The binder covers a stretch of surface made up of a helix, a short strand and the loops around them. This surface belongs to a Kazal-like domain-containing protein from Neopterygii, and the binder is an antibody Fv.

Target sequence: MWNFTQLTFVLLSVAVLARGASLPDGTTEADCSQYSMPMCPRNYEPVCGSDGTSYSNECMLCFENMEQKSDVHIRRKGEC

Starting design: VH: QITLKESGPTLVKPTQTLTLTCTFSGFSSPISLISASWIRQPPGKALEWLASINWENEKYYNPSLKSRLTVTKDTSKNQVVLTMTNMDPVDTATYYCAREWPYFFRSWGQGTLVTVSS VL: DIQMTQSPSSLSTSVGDRVTITCRASQDIDIFVAWYQQKPGKAPKLLIYDARSLVSGVASRFSGSGSGTDFTFTISSLQPEDVATYFCQQTYDPRATFGQGTKLEIK

Predicted starting complex, target first:
Amino acid sequence: MWNFTQLTFVLLSVAVLARGASLPDGTTEADCSQYSMPMCPRNYEPVCGSDGTSYSNECMLCFENMEQKSDVHIRRKGEC
Amino acid sequence: QITLKESGPTLVKPTQTLTLTCTFSGFSSPISLISASWIRQPPGKALEWLASINWENEKYYNPSLKSRLTVTKDTSKNQVVLTMTNMDPVDTATYYCAREWPYFFRSWGQGTLVTVSS
Amino acid sequence: DIQMTQSPSSLSTSVGDRVTITCRASQDIDIFVAWYQQKPGKAPKLLIYDARSLVSGVASRFSGSGSGTDFTFTISSLQPEDVATYFCQQTYDPRATFGQGTKLEIK
Repeated sequence: MWNFTQLTFVLLSVAVLARGASLPDGTTEADCSQYSMPMCPRNYEPVCGSDGTSYSNECMLCFENMEQKSDVHIRRKGEC
Repeated sequence: QITLKESGPTLVKPTQTLTLTCTFSGFSSPISLISASWIRQPPGKALEWLASINWENEKYYNPSLKSRLTVTKDTSKNQVVLTMTNMDPVDTATYYCAREWPYFFRSWGQGTLVTVSS
Repeated sequence: DIQMTQSPSSLSTSVGDRVTITCRASQDIDIFVAWYQQKPGKAPKLLIYDARSLVSGVASRFSGSGSGTDFTFTISSLQPEDVATYFCQQTYDPRATFGQGTKLEIK
């Protein structure tokens, strides 16, 4: 039986991994679970991908990862 | 890397129905999730969008040509099919299929020239 | 239908020159414009989407800007391999419409 502390730790760990976690190379995982793929908002909030590509928003980076079966991370907010 | 190839007749007589097939290969997603479009280009002229079929099987047609066009998917053959009725010499063009999202054309087939003449 | 008016229709300039092509939409389309390059006998190639987002693998000398109704495509330093026809497209409405194209040549 898990105690309250073990349940709290597991829930926090999942939340961190699912929501823009920082990676050892200094990039951040995109939070792709918030989007109903392949549908993306059409806003301009650019992100710079670890592949050196500027994406018009995070959802578009997520879409490319899904389409190409790639693992591009966010290097920083804004254009590259 | 997804590739697209158009196939069908290169010569059609006026009043006949044109059927063009776009075959997808090398893709990682099922064609049922692919949004696809047909675009044509008369020699030396601008591009003209004809029809699209999206991942939800919603179909969109160029309003000026709507009565003449039908677009469908055949998932068992990895194909998208365009039918255009009542062909006329003004319909002579290179016909392209393209992969679409969101509403821009990410990758294109090589195109096929269709000539409509007696 | 959303009309895209592209200018100029043709342009002849020298290697190393800055090239500017414009598109005007008949209504506000936010940032939703794409730019294509088409070489003779070839299919169009997408260069830019959402006004300024460069497709992966496209040379950095290509850029785009604008919002609303007025959009600009720029080649910062023309190269011989850039000889082509360039098209804009509104991506606001799923019923796509294209500009008439700009034929780019080298003097």

Every structure and outcome here is computed rather than measured, with each edit's effect inferred from a predicted interface. Binder residues carry H: for the heavy chain or L: for the light chain, and target residues have no prefix. Numbering runs sequentially along each chain. Each step is compared with the running best, initially the starting design, which has no reliable predicted placement on the target.

## Step 1: H:S29L

Problem: What follows from H:S29L, which puts leucine in CDR-H1?

Solution: Little change is expected. The leucine is modelled against P38 and M66, reasonable partners for a nonpolar side chain, but these contacts bring no clear advantage. The serine stays.

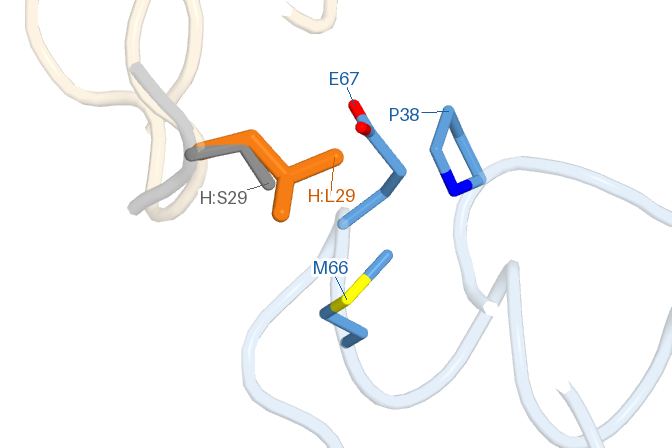
H:S29L near P38, M66 and E67, with the old binder overlaid on the new pose, the old side chain gray, the new one orange and target residues blue. These views use one predicted model apiece and draw its polar contacts as dashes; the description keeps to bonds found in a majority of the models.

## Step 2: L:F32D

Problem: How does L:F32D, in CDR-L1, affect the design?

Solution: It is expected to hurt and is dropped. An aromatic ring gives way to a small acid, but neither version is placed reliably, so contacts cannot explain the loss.

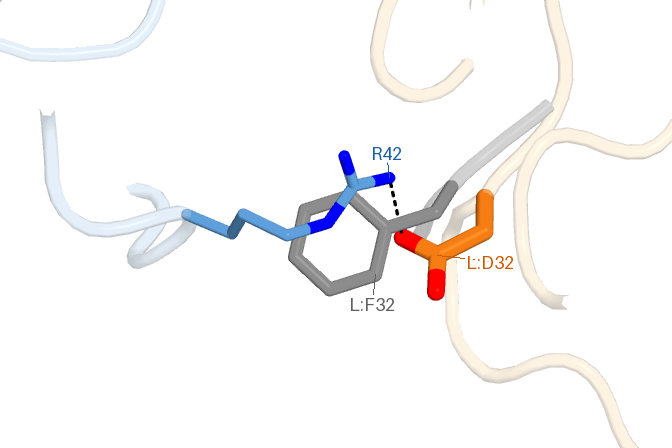
L:F32D beside the target's R42.

## Step 3: H:F104Y

Problem: Does adding a hydroxyl to CDR-H3 through H:F104Y matter?

Solution: The edit is expected to make little difference. The tyrosine rests against M60, a common pairing of ring and methionine, yet the running best is unchanged.

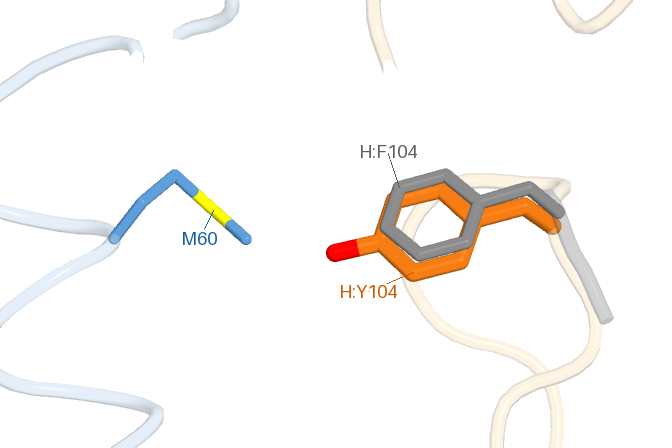
H:F104Y beside the target's M60.

## Step 4: L:R52N

Problem: What happens when L:R52N removes a positive charge from CDR-L2?

Solution: This is expected to hurt, so arginine stays. With no dependable pose before or after, the cause is unclear.

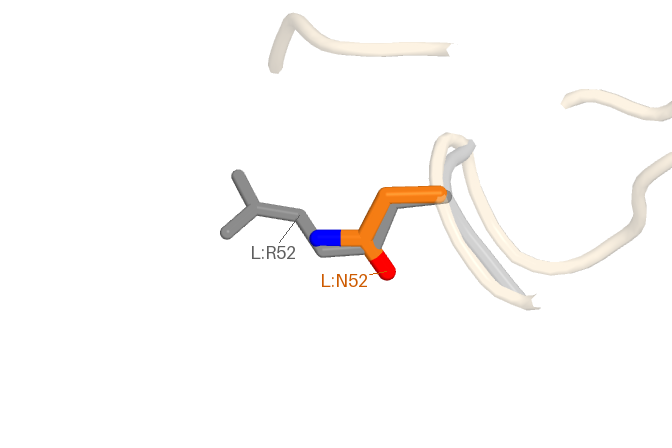
L:R52N, with the old binder overlaid on the new pose and no target residue near enough to draw.

## Step 5: L:S56D

Problem: How does an acid fare further along CDR-L2, in L:S56D?

Solution: Aspartate is expected to hurt and is set aside. The binder's placement remains uncertain, leaving no contact to account for the result.

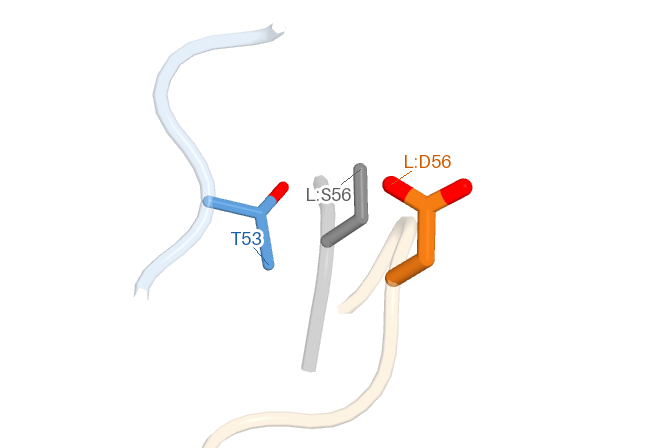
L:S56D near the target's T53.

## Step 6: L:S56I

Problem: What about a nonpolar residue at the same position, L:S56I?

Solution: It is expected neither to help nor to hurt. Isoleucine lies against E64 and Q68 on the target's helix. It is tolerated better than aspartate, but the starting design remains the running best.

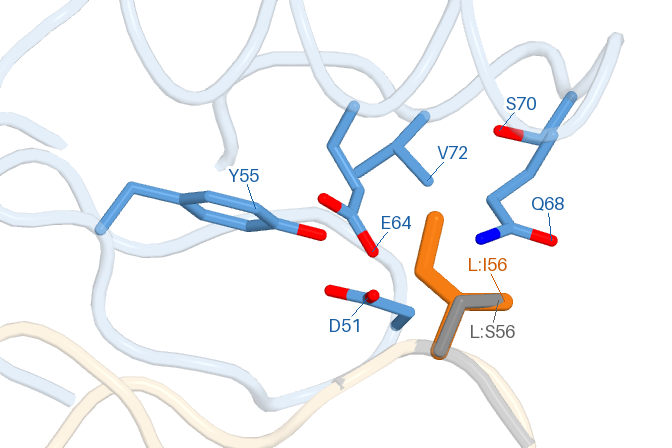
L:S56I with D51, Y55, E64 and Q68, the old binder overlaid on the new pose.

## Step 7: H:W101F and L:F32E

Problem: What comes of pairing H:W101F in CDR-H3 with L:F32E in CDR-L1?

Solution: Together they are expected to hurt, and neither is kept. There are no trustworthy contacts to read. The acid at L:32 recalls step 2, although the two edits cannot be separated here.

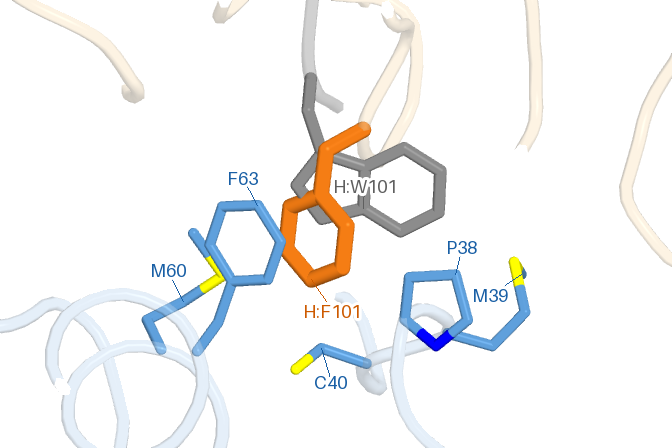
H:W101F among P38, M39, C40, M60 and F63.

## Step 8: L:F32E and L:Y92D

Problem: How does L:F32E do alongside L:Y92D in CDR-L3?

Solution: Trading both rings for acids is expected to hurt, and the pair is discarded. The pose is again unresolved. Every variant with an acid at L:32 has lost ground, which suggests that the position prefers its phenylalanine.

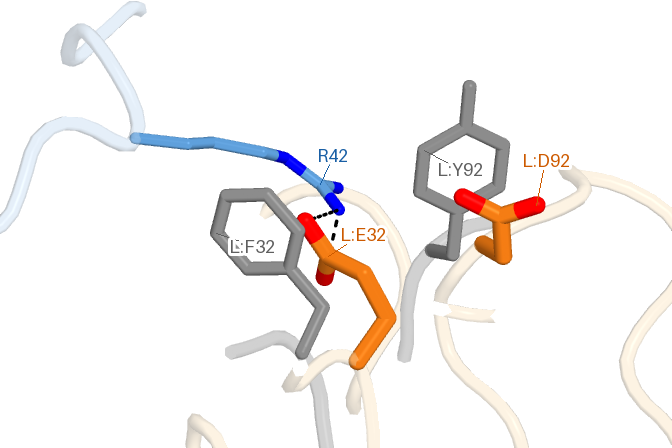
L:F32E and L:Y92D with the target's R42.

## Step 9: H:P102N

Problem: What is the effect of H:P102N, in the middle of CDR-H3?

Solution: It is expected to help greatly and gives a new running best. The binder now takes a defined position, with the asparagine lying against C40 and R42. It hydrogen-bonds to the backbone of C40, while its own backbone bonds to R42.

Proline has no backbone NH and restricts a loop's shape. Replacing it plausibly frees CDR-H3 to pair with this target loop.

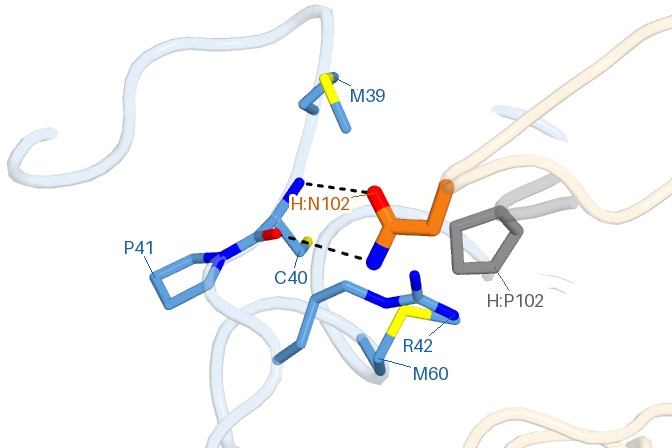
H:P102N with M39, C40, P41, R42 and M60.

## Step 10: H:W101F and L:S53F

Problem: What does H:W101F do when combined with L:S53F in CDR-L2?

Solution: The pair is expected to help, and both edits are carried forward. H:F101 keeps the tryptophan's nonpolar partners: M37, P38, M39, C40, M60 and F63. Where L:S53 only grazes Y44 and S56, L:F53 spreads over Y44, S54, Y55, S56 and E79. That wider coverage is a possible reason, but neither edit is tested alone.

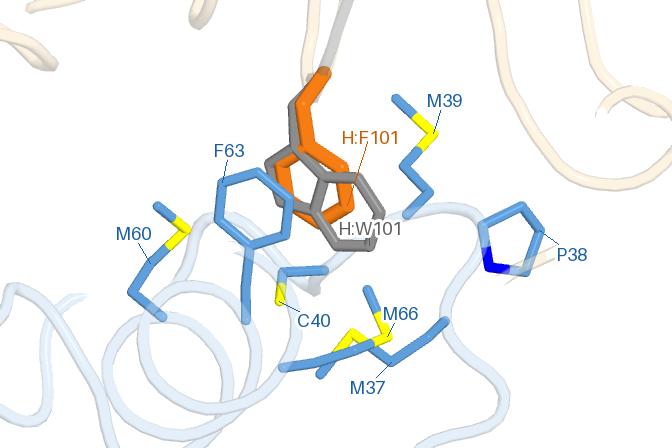
H:W101F among M37, P38, M39, C40, M60 and F63.

## Step 11: H:F101R and L:F32N

Problem: How do two polar replacements, H:F101R and L:F32N, fare?

Solution: They are expected to hurt badly, so both phenylalanines stay. Of the nonpolar cluster, H:R101 retains only F63, whose backbone it also hydrogen-bonds. L:N32 swaps packing against R42 for a hydrogen bond. CDR-H1 loses contacts with M66 and E67, although H:R106 and H:S107 now reach E67. Placing a charge at a greasy patch is probably costly, but either edit could contribute.

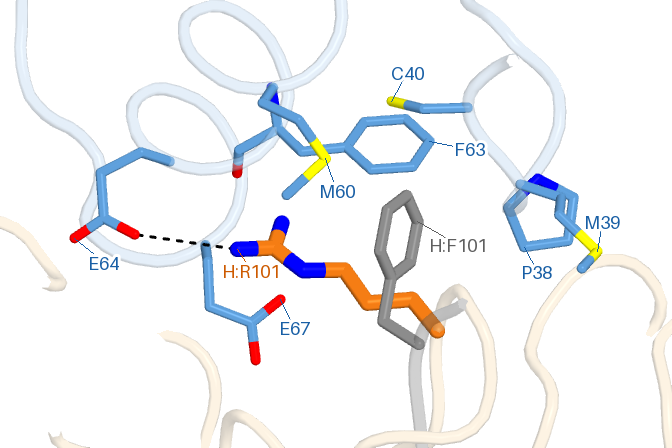
H:F101R with P38, M39, C40, M60, F63, E64 and E67.

## Step 12: H:N102W

Problem: What happens when H:N102W brings a much larger side chain into CDR-H3?

Solution: Tryptophan is expected to help and joins the running best. The hydrogen bonds to C40 and R42 persist, while packing extends from C40 to P41, R42, N57 and M60. Elsewhere, H:R99 gains F63 and L:F53 gains P46, whereas H:F101 lets go of P38 and M39, and H:F104 of M60. The broad ring seems to cover more surface without sacrificing the backbone pairing.

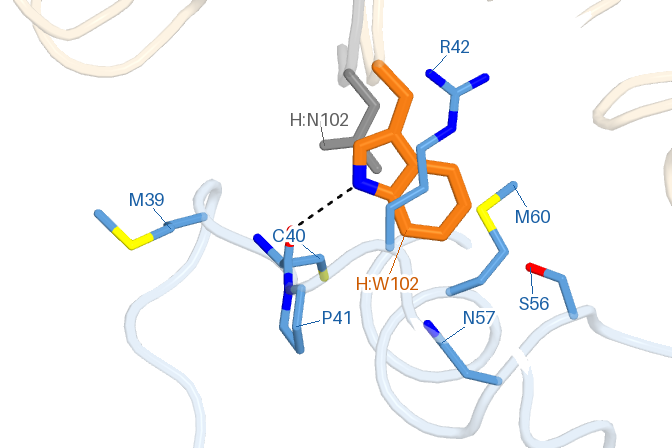
H:N102W with C40, P41, R42, N57 and M60.

## Step 13: H:R99L

Problem: What does H:R99L do at the base of CDR-H3?

Solution: This edit is expected to hurt and is not kept. Arginine lies along F63 and E67 and forms a salt bridge with E67, while leucine merely brushes F63. CDR-H1 also loses contacts with M66, E67 and K69, despite new ones made by H:I2 and H:I34. Arginine's reach and charge both appear to suit the helix.

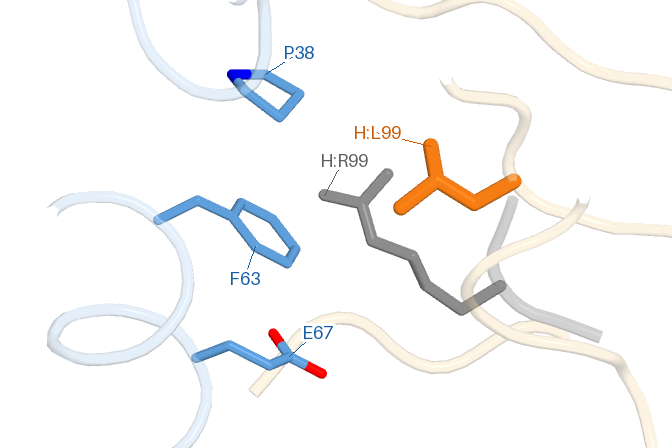
H:R99L with P38, F63 and E67.

## Step 14: H:F101Y and L:R52N

Problem: What results from making H:F101Y and L:R52N together?

Solution: No real change is expected, and the running best stands. The tyrosine keeps M60 and F63 and exchanges packing on C40 for hydrogen bonds to the backbones of P38 and C40. L:N52 gives up arginine's contacts with Y44 and replaces the E79 salt bridge with a hydrogen bond. H:W102 loses N57. Both edits may be tolerated in this design, or their effects may cancel.

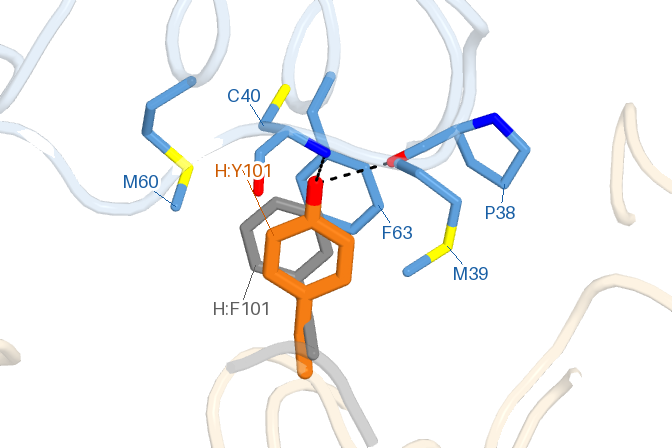
H:F101Y among P38, M39, C40, M60 and F63.

## Step 15: L:D50Y

Problem: How does the design respond to L:D50Y, at the start of CDR-L2?

Solution: The edit is expected to hurt severely and is dropped. Aspartate's salt bridge with R42 disappears, and tyrosine leans on the target's S56 instead. H:W102 shifts to M39, losing C40, P41 and its backbone bond to R42. The acid may therefore hold R42 in a position that also serves the heavy chain.

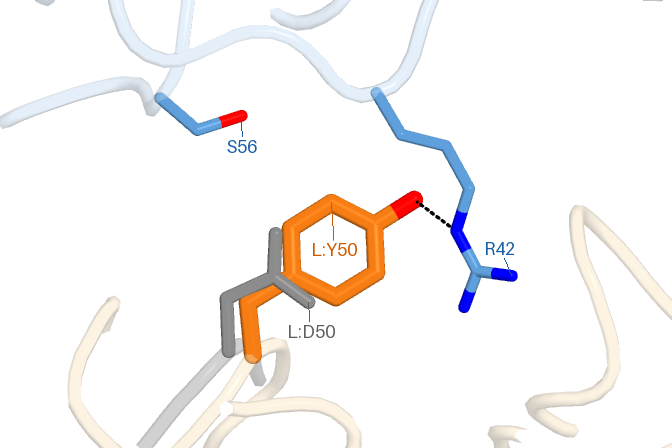
L:D50Y with the target's R42 and S56.

## Step 16: L:D50F and L:L54V

Problem: What about L:D50F with L:L54V, both in CDR-L2?

Solution: These are expected to hurt a great deal, and neither is retained. Phenylalanine touches R42 and S56 but cannot form the salt bridge, and R42 also loses hydrogen bonds with H:W102 and L:T91. Position L:54 only skims T53 and S54 with either side chain. Given step 15, losing the aspartate is the likelier cause.

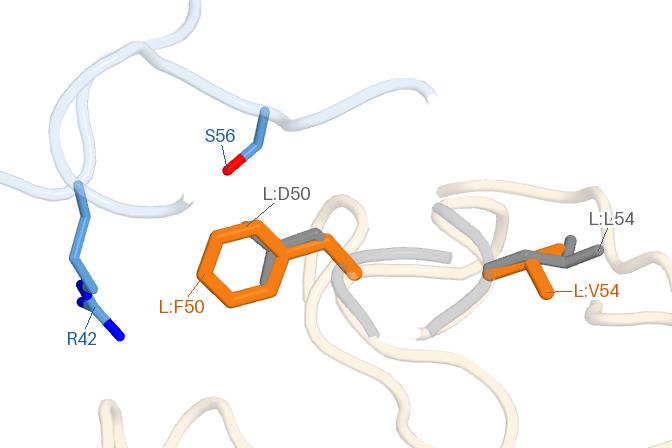
L:D50F and L:L54V with the target's R42 and S56.

## Step 17: H:R99Y and L:D50I

Problem: What follows when H:R99Y accompanies L:D50I?

Solution: The combination is expected to hurt, leaving the running best in place. Tyrosine rests on F63 and isoleucine on R42, but the salt bridges to E67 and R42 are gone. CDR-H1 loses contacts with E67 and K69, and L:Y49 its packing on S56, while L:I31 gains Y44. Packing alone apparently does not replace the charge pairs.

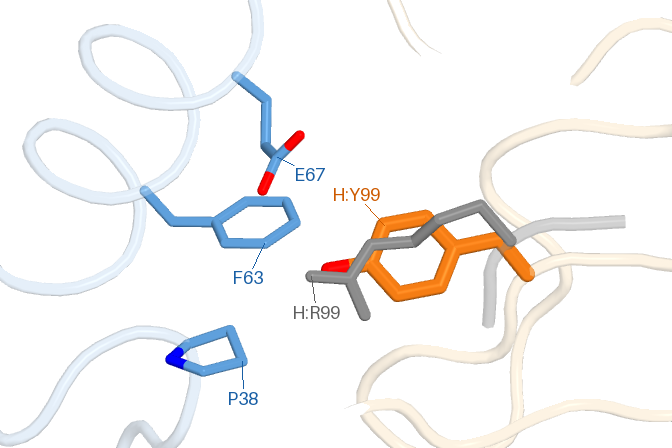
H:R99Y with P38, F63 and E67.

## Step 18: L:R52A

Problem: What is the effect of shortening a CDR-L2 side chain with L:R52A?

Solution: It is expected to leave things about level and is not adopted. Arginine packs and hydrogen-bonds with Y44 and forms a salt bridge with E79, whereas alanine makes no lasting contact. Those interactions seem dispensable here. The contacts do not explain why L:R52N is expected to hurt the starting design.

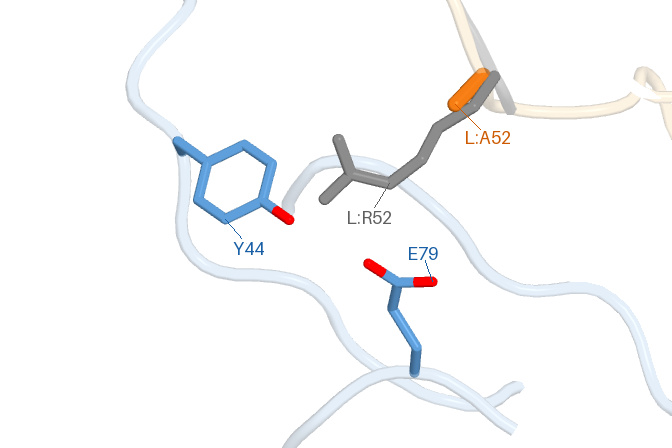
L:R52A with the target's Y44 and E79.

## What the predictions favor

The best design overall is the one from step 12. It differs from the start by H:W101F, H:P102W and L:S53F, and its confidently predicted interface ranks far above the starting design's.

Final design: VH: QITLKESGPTLVKPTQTLTLTCTFSGFSSPISLISASWIRQPPGKALEWLASINWENEKYYNPSLKSRLTVTKDTSKNQVVLTMTNMDPVDTATYYCAREFWYFFRSWGQGTLVTVSS VL: DIQMTQSPSSLSTSVGDRVTITCRASQDIDIFVAWYQQKPGKAPKLLIYDARFLVSGVASRFSGSGSGTDFTFTISSLQPEDVATYFCQQTYDPRATFGQGTKLEIK

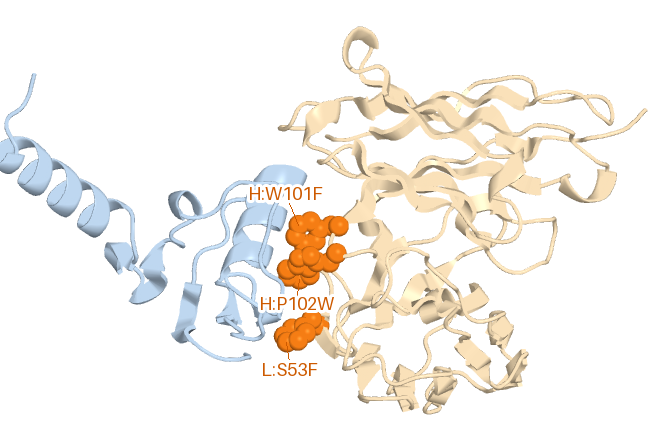
The whole final complex, with the target pale blue, the binder pale orange and the side chains that differ from the start as orange spheres.

At the center, the predictions favor a CDR-H3 that pairs with the target loop from C40 to R42. Position H:102 does best with tryptophan, which combines backbone hydrogen bonding with broad packing. Asparagine comes next, and proline is far behind. Beside it, H:101 suits an aromatic ring against M60 and F63.

They also favor two charge pairs: aspartate at L:50 facing R42, and arginine at H:99 facing E67 and lying along F63. Phenylalanine at L:32 adds packing on R42. Phenylalanine at L:53 covers Y44 and the neighboring strand, though its benefit is seen only together with H:W101F. Not every modelled salt bridge matters equally, since the one between L:R52 and E79 can go at little predicted cost.

The choices to avoid are proline at H:102, nonpolar or aromatic replacements at L:50 and H:99, and acids at L:32. Aspartate at L:56 is also disfavored, perhaps because it would face the target's D51, which the serine hydrogen-bonds in the final model. On the evidence of one paired edit, arginine is best kept away from the nonpolar patch at H:101.